# A nanobody against a sigma factor domain

Our target is a bacterial RNA polymerase sigma factor 70 region 4 type 2 domain-containing protein.

Target sequence: MNNETFTRVAEKIRELHSSYADILSLKFFYYYEDEEISRILNITPENVRTRLHRARKSLIRLLSQEQEATNHE

Starting nanobody: QVQLVESGGGLVQAGGSLRLSCAASGFTISDYAMNWFRRAPGKEREFVAAIIENGDFTFYTDSVQGRFTISRDHAKNTVSLQMNSLRPEDTAVYYCAAIGPRDGKRSEYWGQGTRVTVSA

Backbone model:
């Protein structure tokens, strides 16, 4: 994966609702644990899991809409 | 070789302001989530504020929301915490922390802390 792909994913995360964008960034770009995220966002651990699930699905949907082509290289 | 050094702590009366600063060396702050934590006497360390590069998101614990502002200066490689409307309950040692990097491995770096005392 090159820097262009990483930048594109980061740009797509910023297009999400802010409550999805912030939690995805904390979890997957900065490796915060769910308990830390719970304290940072002041939400329950269950709410962390639910919001991450929904946020991940929304991101995948946005990325899929761009119709990626698999190239051999 | 990695170092975080906090400064700006001190004694202030309730209602006053302080600005904390954290100078980073040995790494670039833009690669990390920069955090402030605090430890009050007899309590566990608690999250205060964080700032992340992606999307310029900032986060605050409820008790400081609207009173504290986290910011960063990439040219000086520093992160700051502007603390307004201080209360005695804000009395603590404040720690700067860097959490990251974003390359598949978590690293944590901590400063030694700066003391803030808020008198009634």
């Amino acid at each position: 994966m090159n820097n262009e792909t990483f930048t594109r994913v980061a740009e797509k995360i910023r297009e999400l609702h802010s409550s999805y964008a912030d939690i995805l960034s904390l979890k997957f770009f900065y490796y915060y644990e769910d308990e830390e995220i719970s304290r940072i966002l002041n939400i329950t651990p269950e709410n962390v899991r639910t919001r991450l699930h929904r946020a991940r699905k929304s991101l995948i949907r946005l990325l899929s809409q761009e119709q990626e082509a698999t190239n051999h290289e | 070789q990695v170092q975080l050094v906090e400064s700006g702590g001190g004694l202030v009366q309730a209602g006053g302001s302080l600005r904390l600063s954290c100078a980073a060396s040995g790494f670039t702050i833009s690669d990390y989530a920069m955090n402030w934590f605090r430890r009050a006497p007899g309590k566990e360390r608690e999250f205060v504020a964080a700032i992340i590069e992606n999307g310029d998101f900032t986060f605050y614990t409820d008790s400081v929301q609207g009173r504290f502002t986290i910011s960063r200066d990439h040219a000086k490689n520093t992160v700051s915490l502007q603390m307004n409307s201080l209360r005695p309950e804000d009395t603590a040692v404040y720690y700067c922390a860097a959490i990251g990097p974003r390359d598949g491995k978590r690293s944590e770096y901590w400063g030694q802390g700066t003391r803030v005392t808020v008198s009634a």

Every structure and binding outcome here is computed, and none has been measured.

## CDR3 and CDR2

We begin with K105L, numbering each chain sequentially. The binder's K105, in CDR3, only grazes target Y31. Introduce K105L and what you get is a predicted decline in binding. The variant has no reliable pose, so contacts cannot tell us why. The starting design remains our incumbent, the design we build on.

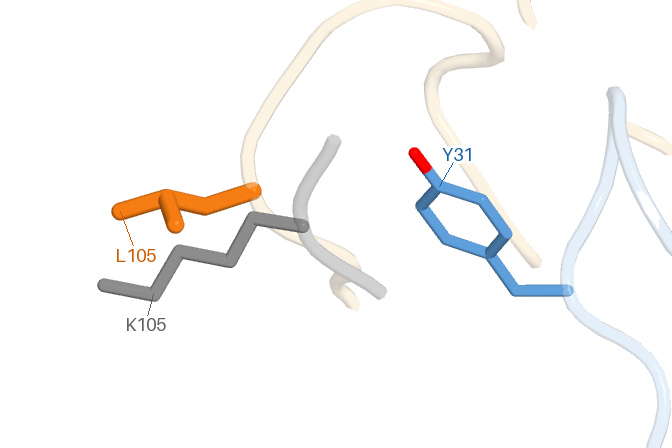
K105L beside target Y31, overlaid on the earlier pose, with the old side chain gray, the new one orange and target residues blue. In every panel, a dashed line is a polar contact in that particular model; the description keeps to bonds found in a majority of the models.

Next is N54I, in CDR2, where the asparagine hydrogen-bonds to target S25 and rests against F29. Introduced into the binder, N54I gives a predicted affinity that is improved, and we keep it. The isoleucine nestles among target F6, A10, S25, F29 and Y30, with a backbone hydrogen bond to Y30, while binder I52 picks up target L26. This patch is largely nonpolar, so covering it is probably worth more than the lost bond to serine.

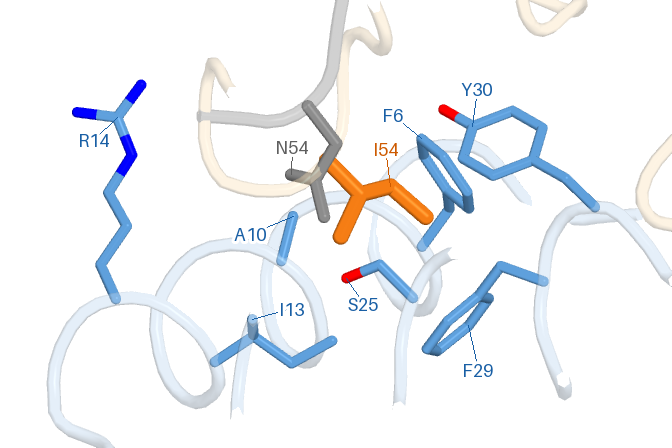
N54I among target F6, A10, S25, F29 and Y30.

Now take D56G with R102Q. In CDR2, D56 forms a salt bridge with target R14; in CDR3, R102 leans on target F6. Predicted binding strength for this variant seems higher than for the incumbent, so both mutations go forward. Neither new residue holds a steady target contact, and binder I52 loses target L26. Those losses do not explain a gain, and this variant alone cannot say which mutation is responsible.

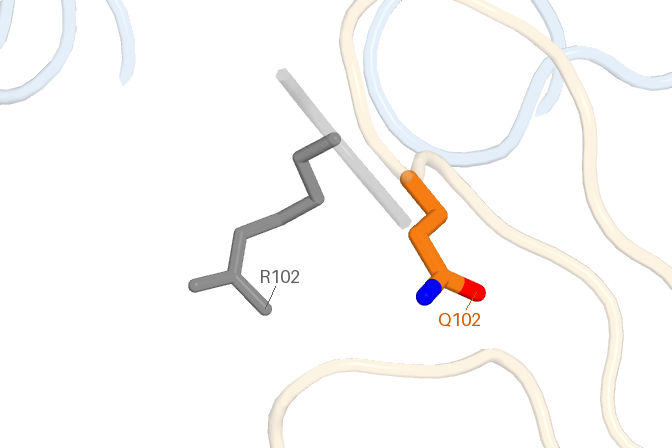
R102Q, with the old binder overlaid on the new pose and no target residue near enough to draw.

Another pair is A50G in CDR2 and P101Y in CDR3. Binder A50 brushes target Y32, and P101 sits against target Y31. Computed scoring places the pair far below the incumbent, and we drop it. No dependable pose emerges. Glycine might loosen the strand, or losing proline might reshape CDR3, but we cannot separate the two.

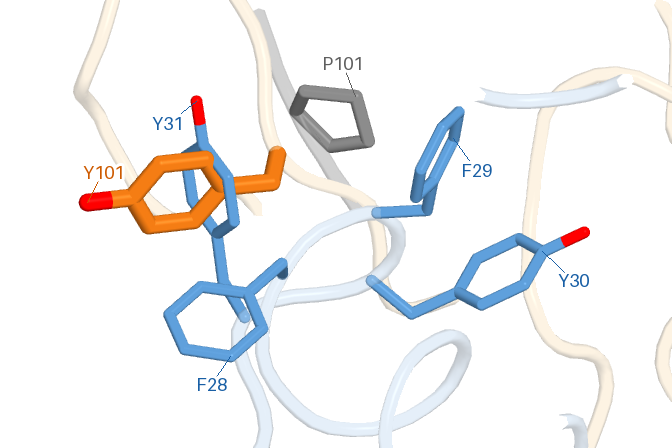
P101Y overlaid on the earlier pose, near target F28, F29, Y30 and Y31.

Q102R restores the binder's arginine, replacing a glutamine with no lasting target contact. According to the structural model, Q102R leaves binding essentially unaffected, so glutamine stays. The arginine finds no steady partner either. That suggests D56G supplied the earlier gain, perhaps because glycine lets the CDR2 turn adopt a more comfortable shape.

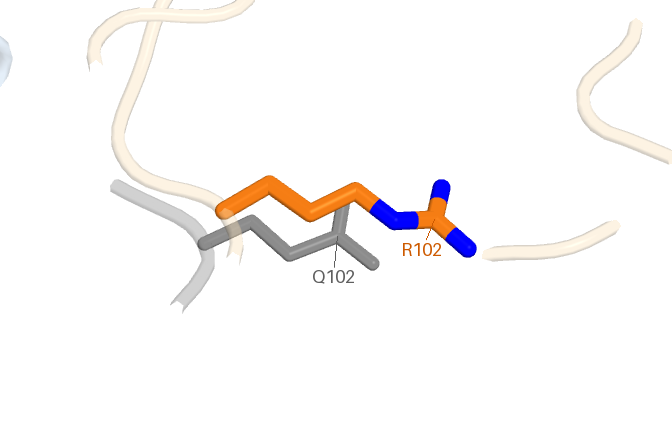
Q102R, with no target residue close enough to show.

## CDR3 and the target's tyrosines

Consider I99K. The binder's isoleucine lies against the ring of target Y32. After I99K, the binder is predicted to bind far more loosely, and we keep isoleucine. Yet the lysine still meets target Y32 and adds a salt bridge to E36, while binder R106 gains one to target E33. A plausible reading is that partly burying a charge, and giving up a branched nonpolar side chain, costs more than those bridges repay.

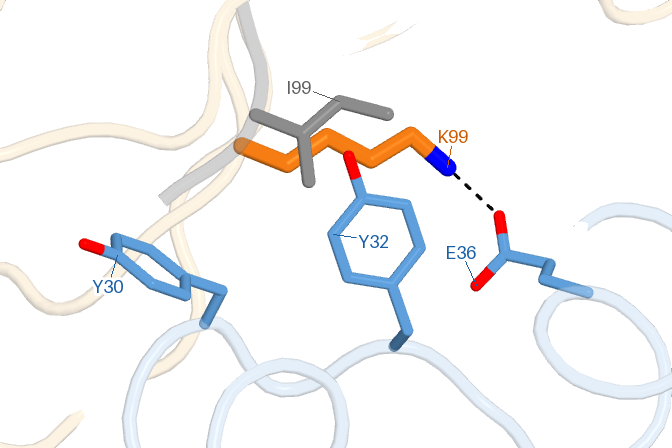
I99K with target Y30, Y32 and E36.

P101W changes, on its own, the binder proline that rests on target Y31. Introduce P101W and what you get is a steep decline in predicted binding, so proline stays. The variant cannot be placed with confidence. Both variants with a large aromatic here fare badly, which suggests that the loop needs proline's compact shape or its backbone restraint.

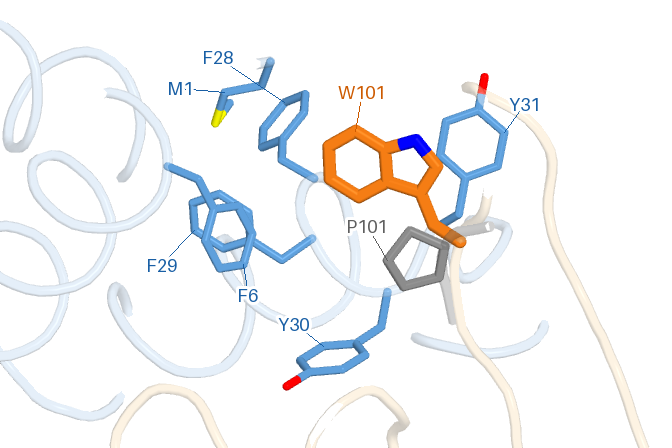
P101W near target M1, F6, F28, F29, Y30 and Y31.

Further along CDR3 comes G104F, at a glycine that just skims target Y31. Introduced into the binder, G104F gives a modelled affinity that is roughly conserved, and the incumbent stands. Phenylalanine also only skims that tyrosine. There appears to be room for a ring here, but little for it to grip.

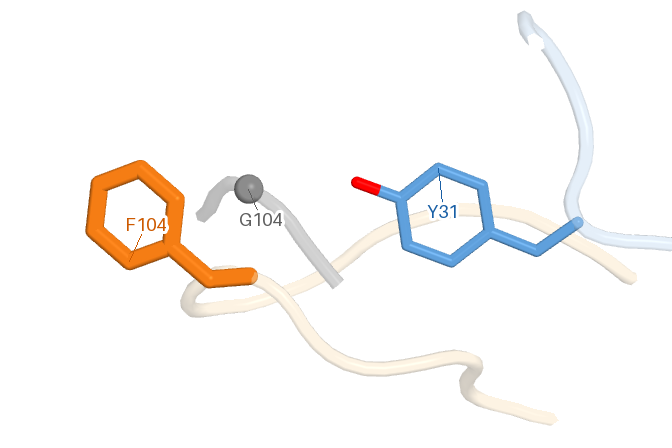
G104F beside target Y31.

## CDR2 and CDR1

Back in CDR2 we have F57R. The phenylalanine lies against target S18, A21 and D22. Computed binding strength for the F57R variant seems higher than for the incumbent, and we carry it forward. Arginine trades that packing for a salt bridge with target D22. A surface offering serine and aspartate probably suits a flexible, positive side chain better than a nonpolar ring.

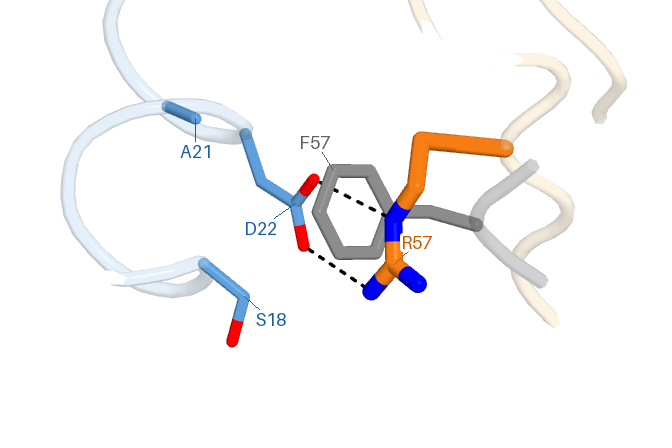
F57R with target S18, A21 and D22.

Y32H changes the binder's own Y32, in CDR1, which makes only glancing contact with target Y30. Computed scoring places Y32H about level with the incumbent, so we retain tyrosine. Histidine's contact is just as faint, and binder E108 now comes near target E36, a like charge, without an evident net penalty. This position seems peripheral.

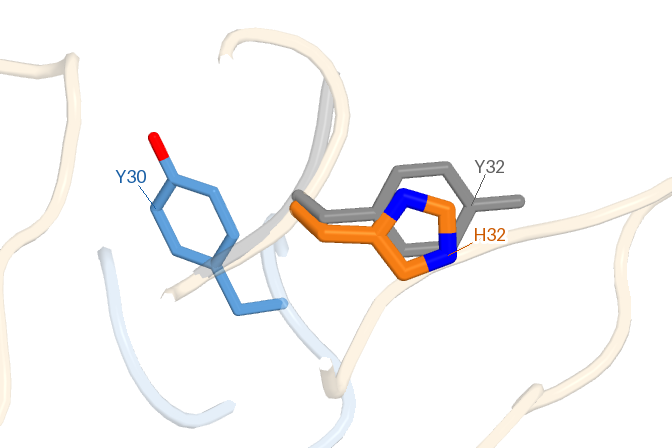
Binder mutation Y32H beside target Y30.

Next door is A33V. The binder's alanine tucks against target Y30 and Y32. According to the structural model, A33V greatly decreases binding, and we set it aside. Valine still touches both tyrosines, and packing appears between binder R57 and target D22, and between binder P101 and target Y30. But binder E53 and I54 lose their backbone hydrogen bonds to target Y30. The added bulk likely nudges that tyrosine out of alignment with CDR2.

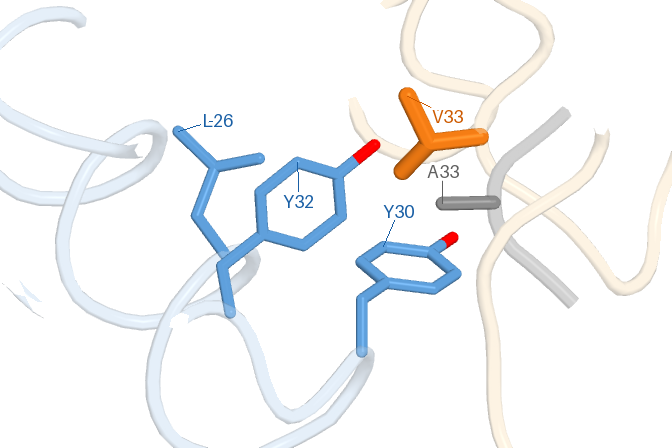
A33V with target L26, Y30 and Y32.

## The target's helical groove and neighboring loop

Turn to F59R, in CDR2. The binder's ring sits among target D22, L26, I40 and L41, all on helices. After F59R, the binder is expected to bind much more loosely, so phenylalanine stays. We have no trustworthy pose to inspect, but a groove lined with leucine and isoleucine is probably a poor home for a charge, even with aspartate nearby.

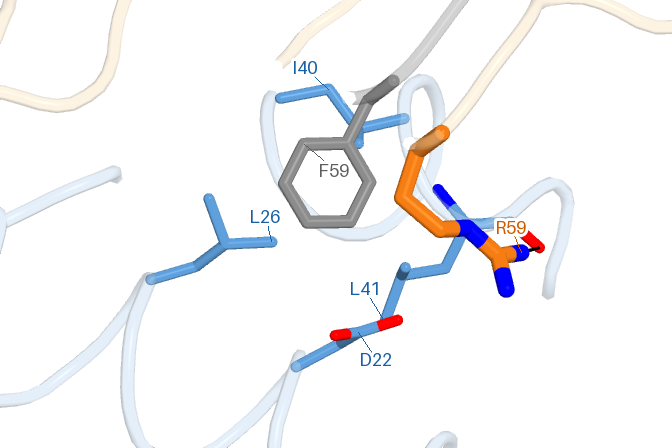
F59R among target D22, L26, I40 and L41.

In CDR3, I99L comes with R106I. Binder I99 contacts target Y32, while R106 lies along target Y31, hydrogen-bonds to its backbone and forms a salt bridge with target E36. Introduce both and what you get is a large predicted decline in binding; neither is kept. The pose is uncertain. Isoleucine cannot make arginine's polar bonds, and leucine may fit differently at 99, so either could be responsible.

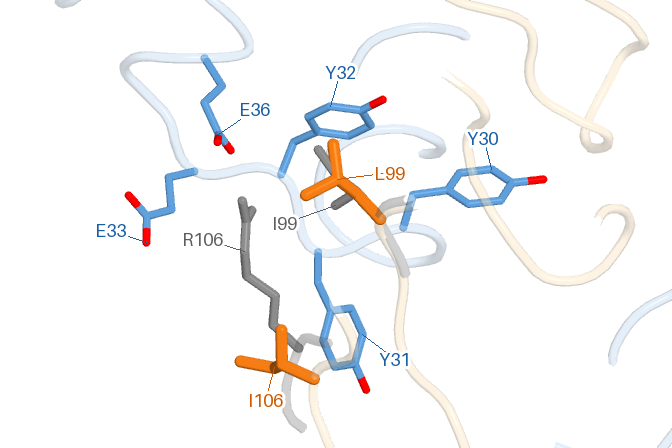
I99L and R106I overlaid on the earlier pose, with target Y30, Y31, Y32, E33 and E36.

F59K puts lysine in place of the binder ring that meets target D22, L26, I40 and L41. Introduced into the binder, F59K gives a predicted affinity that is severely compromised, and the incumbent holds. Lysine forms a salt bridge with target D22 and still reaches I40 and L41, but loses L26. Binder I52, R57 and P101 gain contacts with target L26, S18 and Y30, respectively. Apparently none of this replaces a broad ring filling the groove.

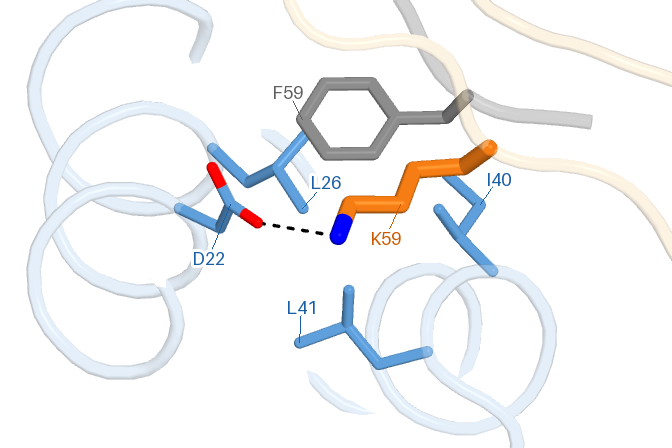
F59K with target D22, L26, I40 and L41.

Now pair A33N with S107Y. Binder A33 fits against target Y30 and Y32, whereas S107, in CDR3, has no persistent target contact. Predicted binding strength for this variant seems far lower than for the incumbent, and we keep neither mutation. There is no convincing pose. Crowding at 33 would agree with the valine result, though the new tyrosine at 107 could also contribute.

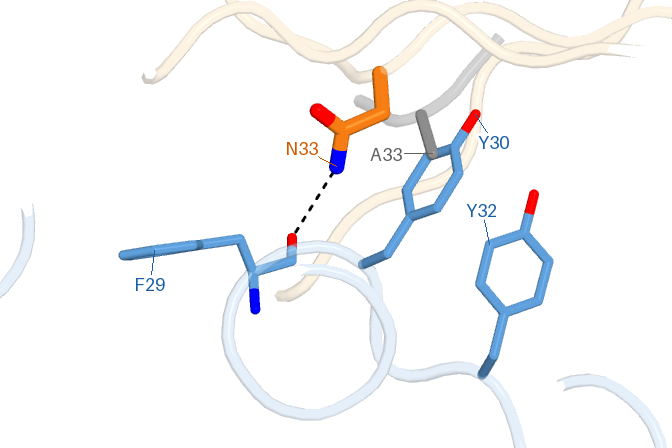
A33N near target F29, Y30 and Y32.

Then comes F59Y with R106H. Binder F59 occupies the groove by target L26, I40 and L41, and R106 engages target Y31 and E36. Computed scoring places the pair far below the incumbent, which stays. Without a reliable pose we can only infer causes: histidine is shorter than arginine and mostly uncharged, and tyrosine brings a hydroxyl into largely nonpolar surroundings.

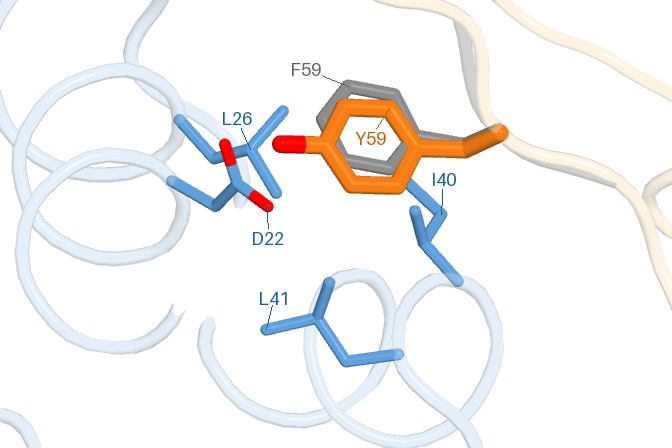
F59Y overlaid on the earlier pose, among target D22, L26, I40 and L41.

Take F59Y with R57T instead. Binder R57 has its salt bridge to target D22, and F59 contacts that aspartate along with target L26, I40 and L41. According to the structural model, this pair sharply decreases binding, and we leave it behind. Both new residues hydrogen-bond to target D22, and tyrosine keeps the ring's packing partners. The lost salt bridge or the cost of burying a hydroxyl could explain the drop, but neither mutation is tested alone.

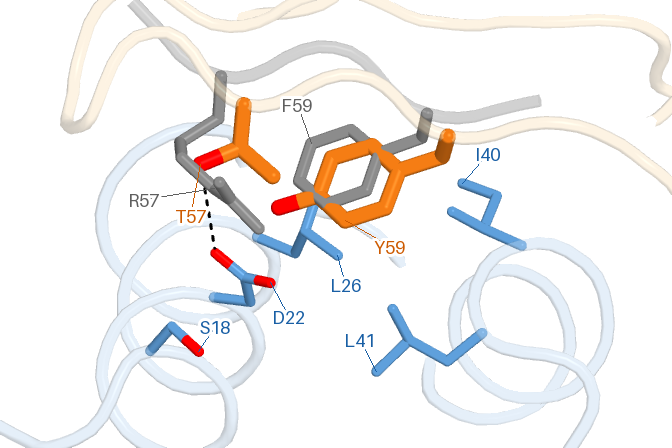
R57T and F59Y with target S18, D22, L26, I40 and L41.

## The whole interface

The best design of the series carries N54I, D56G, R102Q and F57R, and is predicted to bind far better than the start, with a confidently modelled interface.

Final nanobody: QVQLVESGGGLVQAGGSLRLSCAASGFTISDYAMNWFRRAPGKEREFVAAIIEIGGRTFYTDSVQGRFTISRDHAKNTVSLQMNSLRPEDTAVYYCAAIGPQDGKRSEYWGQGTRVTVSA

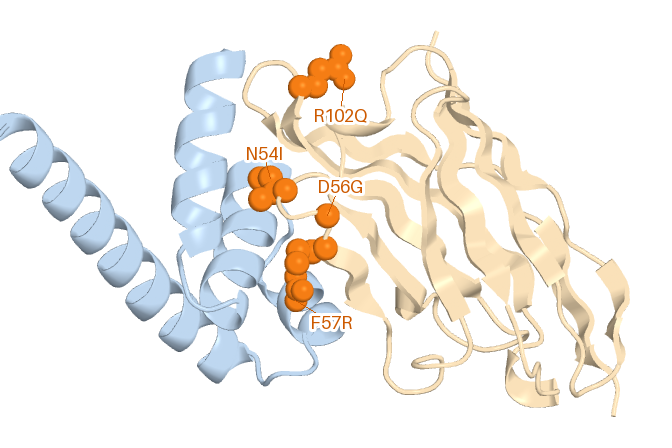
The final complex, with the target pale blue, the binder pale orange and side chains that differ from the start as orange spheres.

So what does this target want? In CDR2, the predictions favor a branched nonpolar residue at 54 for the patch around target F6, F29 and Y30, arginine at 57 facing target D22, and phenylalanine at 59 in the groove of target L26, I40 and L41. Glycine at binder position 56 seems to help indirectly.

Around target Y30, Y31 and Y32, they favor keeping the binder's small A33, nonpolar I99 and compact P101, along with the CDR2 backbone bonds to target Y30. Binder R106, reaching target Y31 and E36, looks worth preserving, although it changes only alongside other mutations. Binder N35, F47, I52 and D62 also make contacts but go untested, while binder positions 32, 102 and 104 tolerate the replacements tried.

The predictions argue against extra bulk at binder positions 33 and 101, leucine at 105, and positive charge at 59 or 99. A new salt bridge appears to pay on the polar surface facing 57, but not where it displaces a well-fitted nonpolar side chain.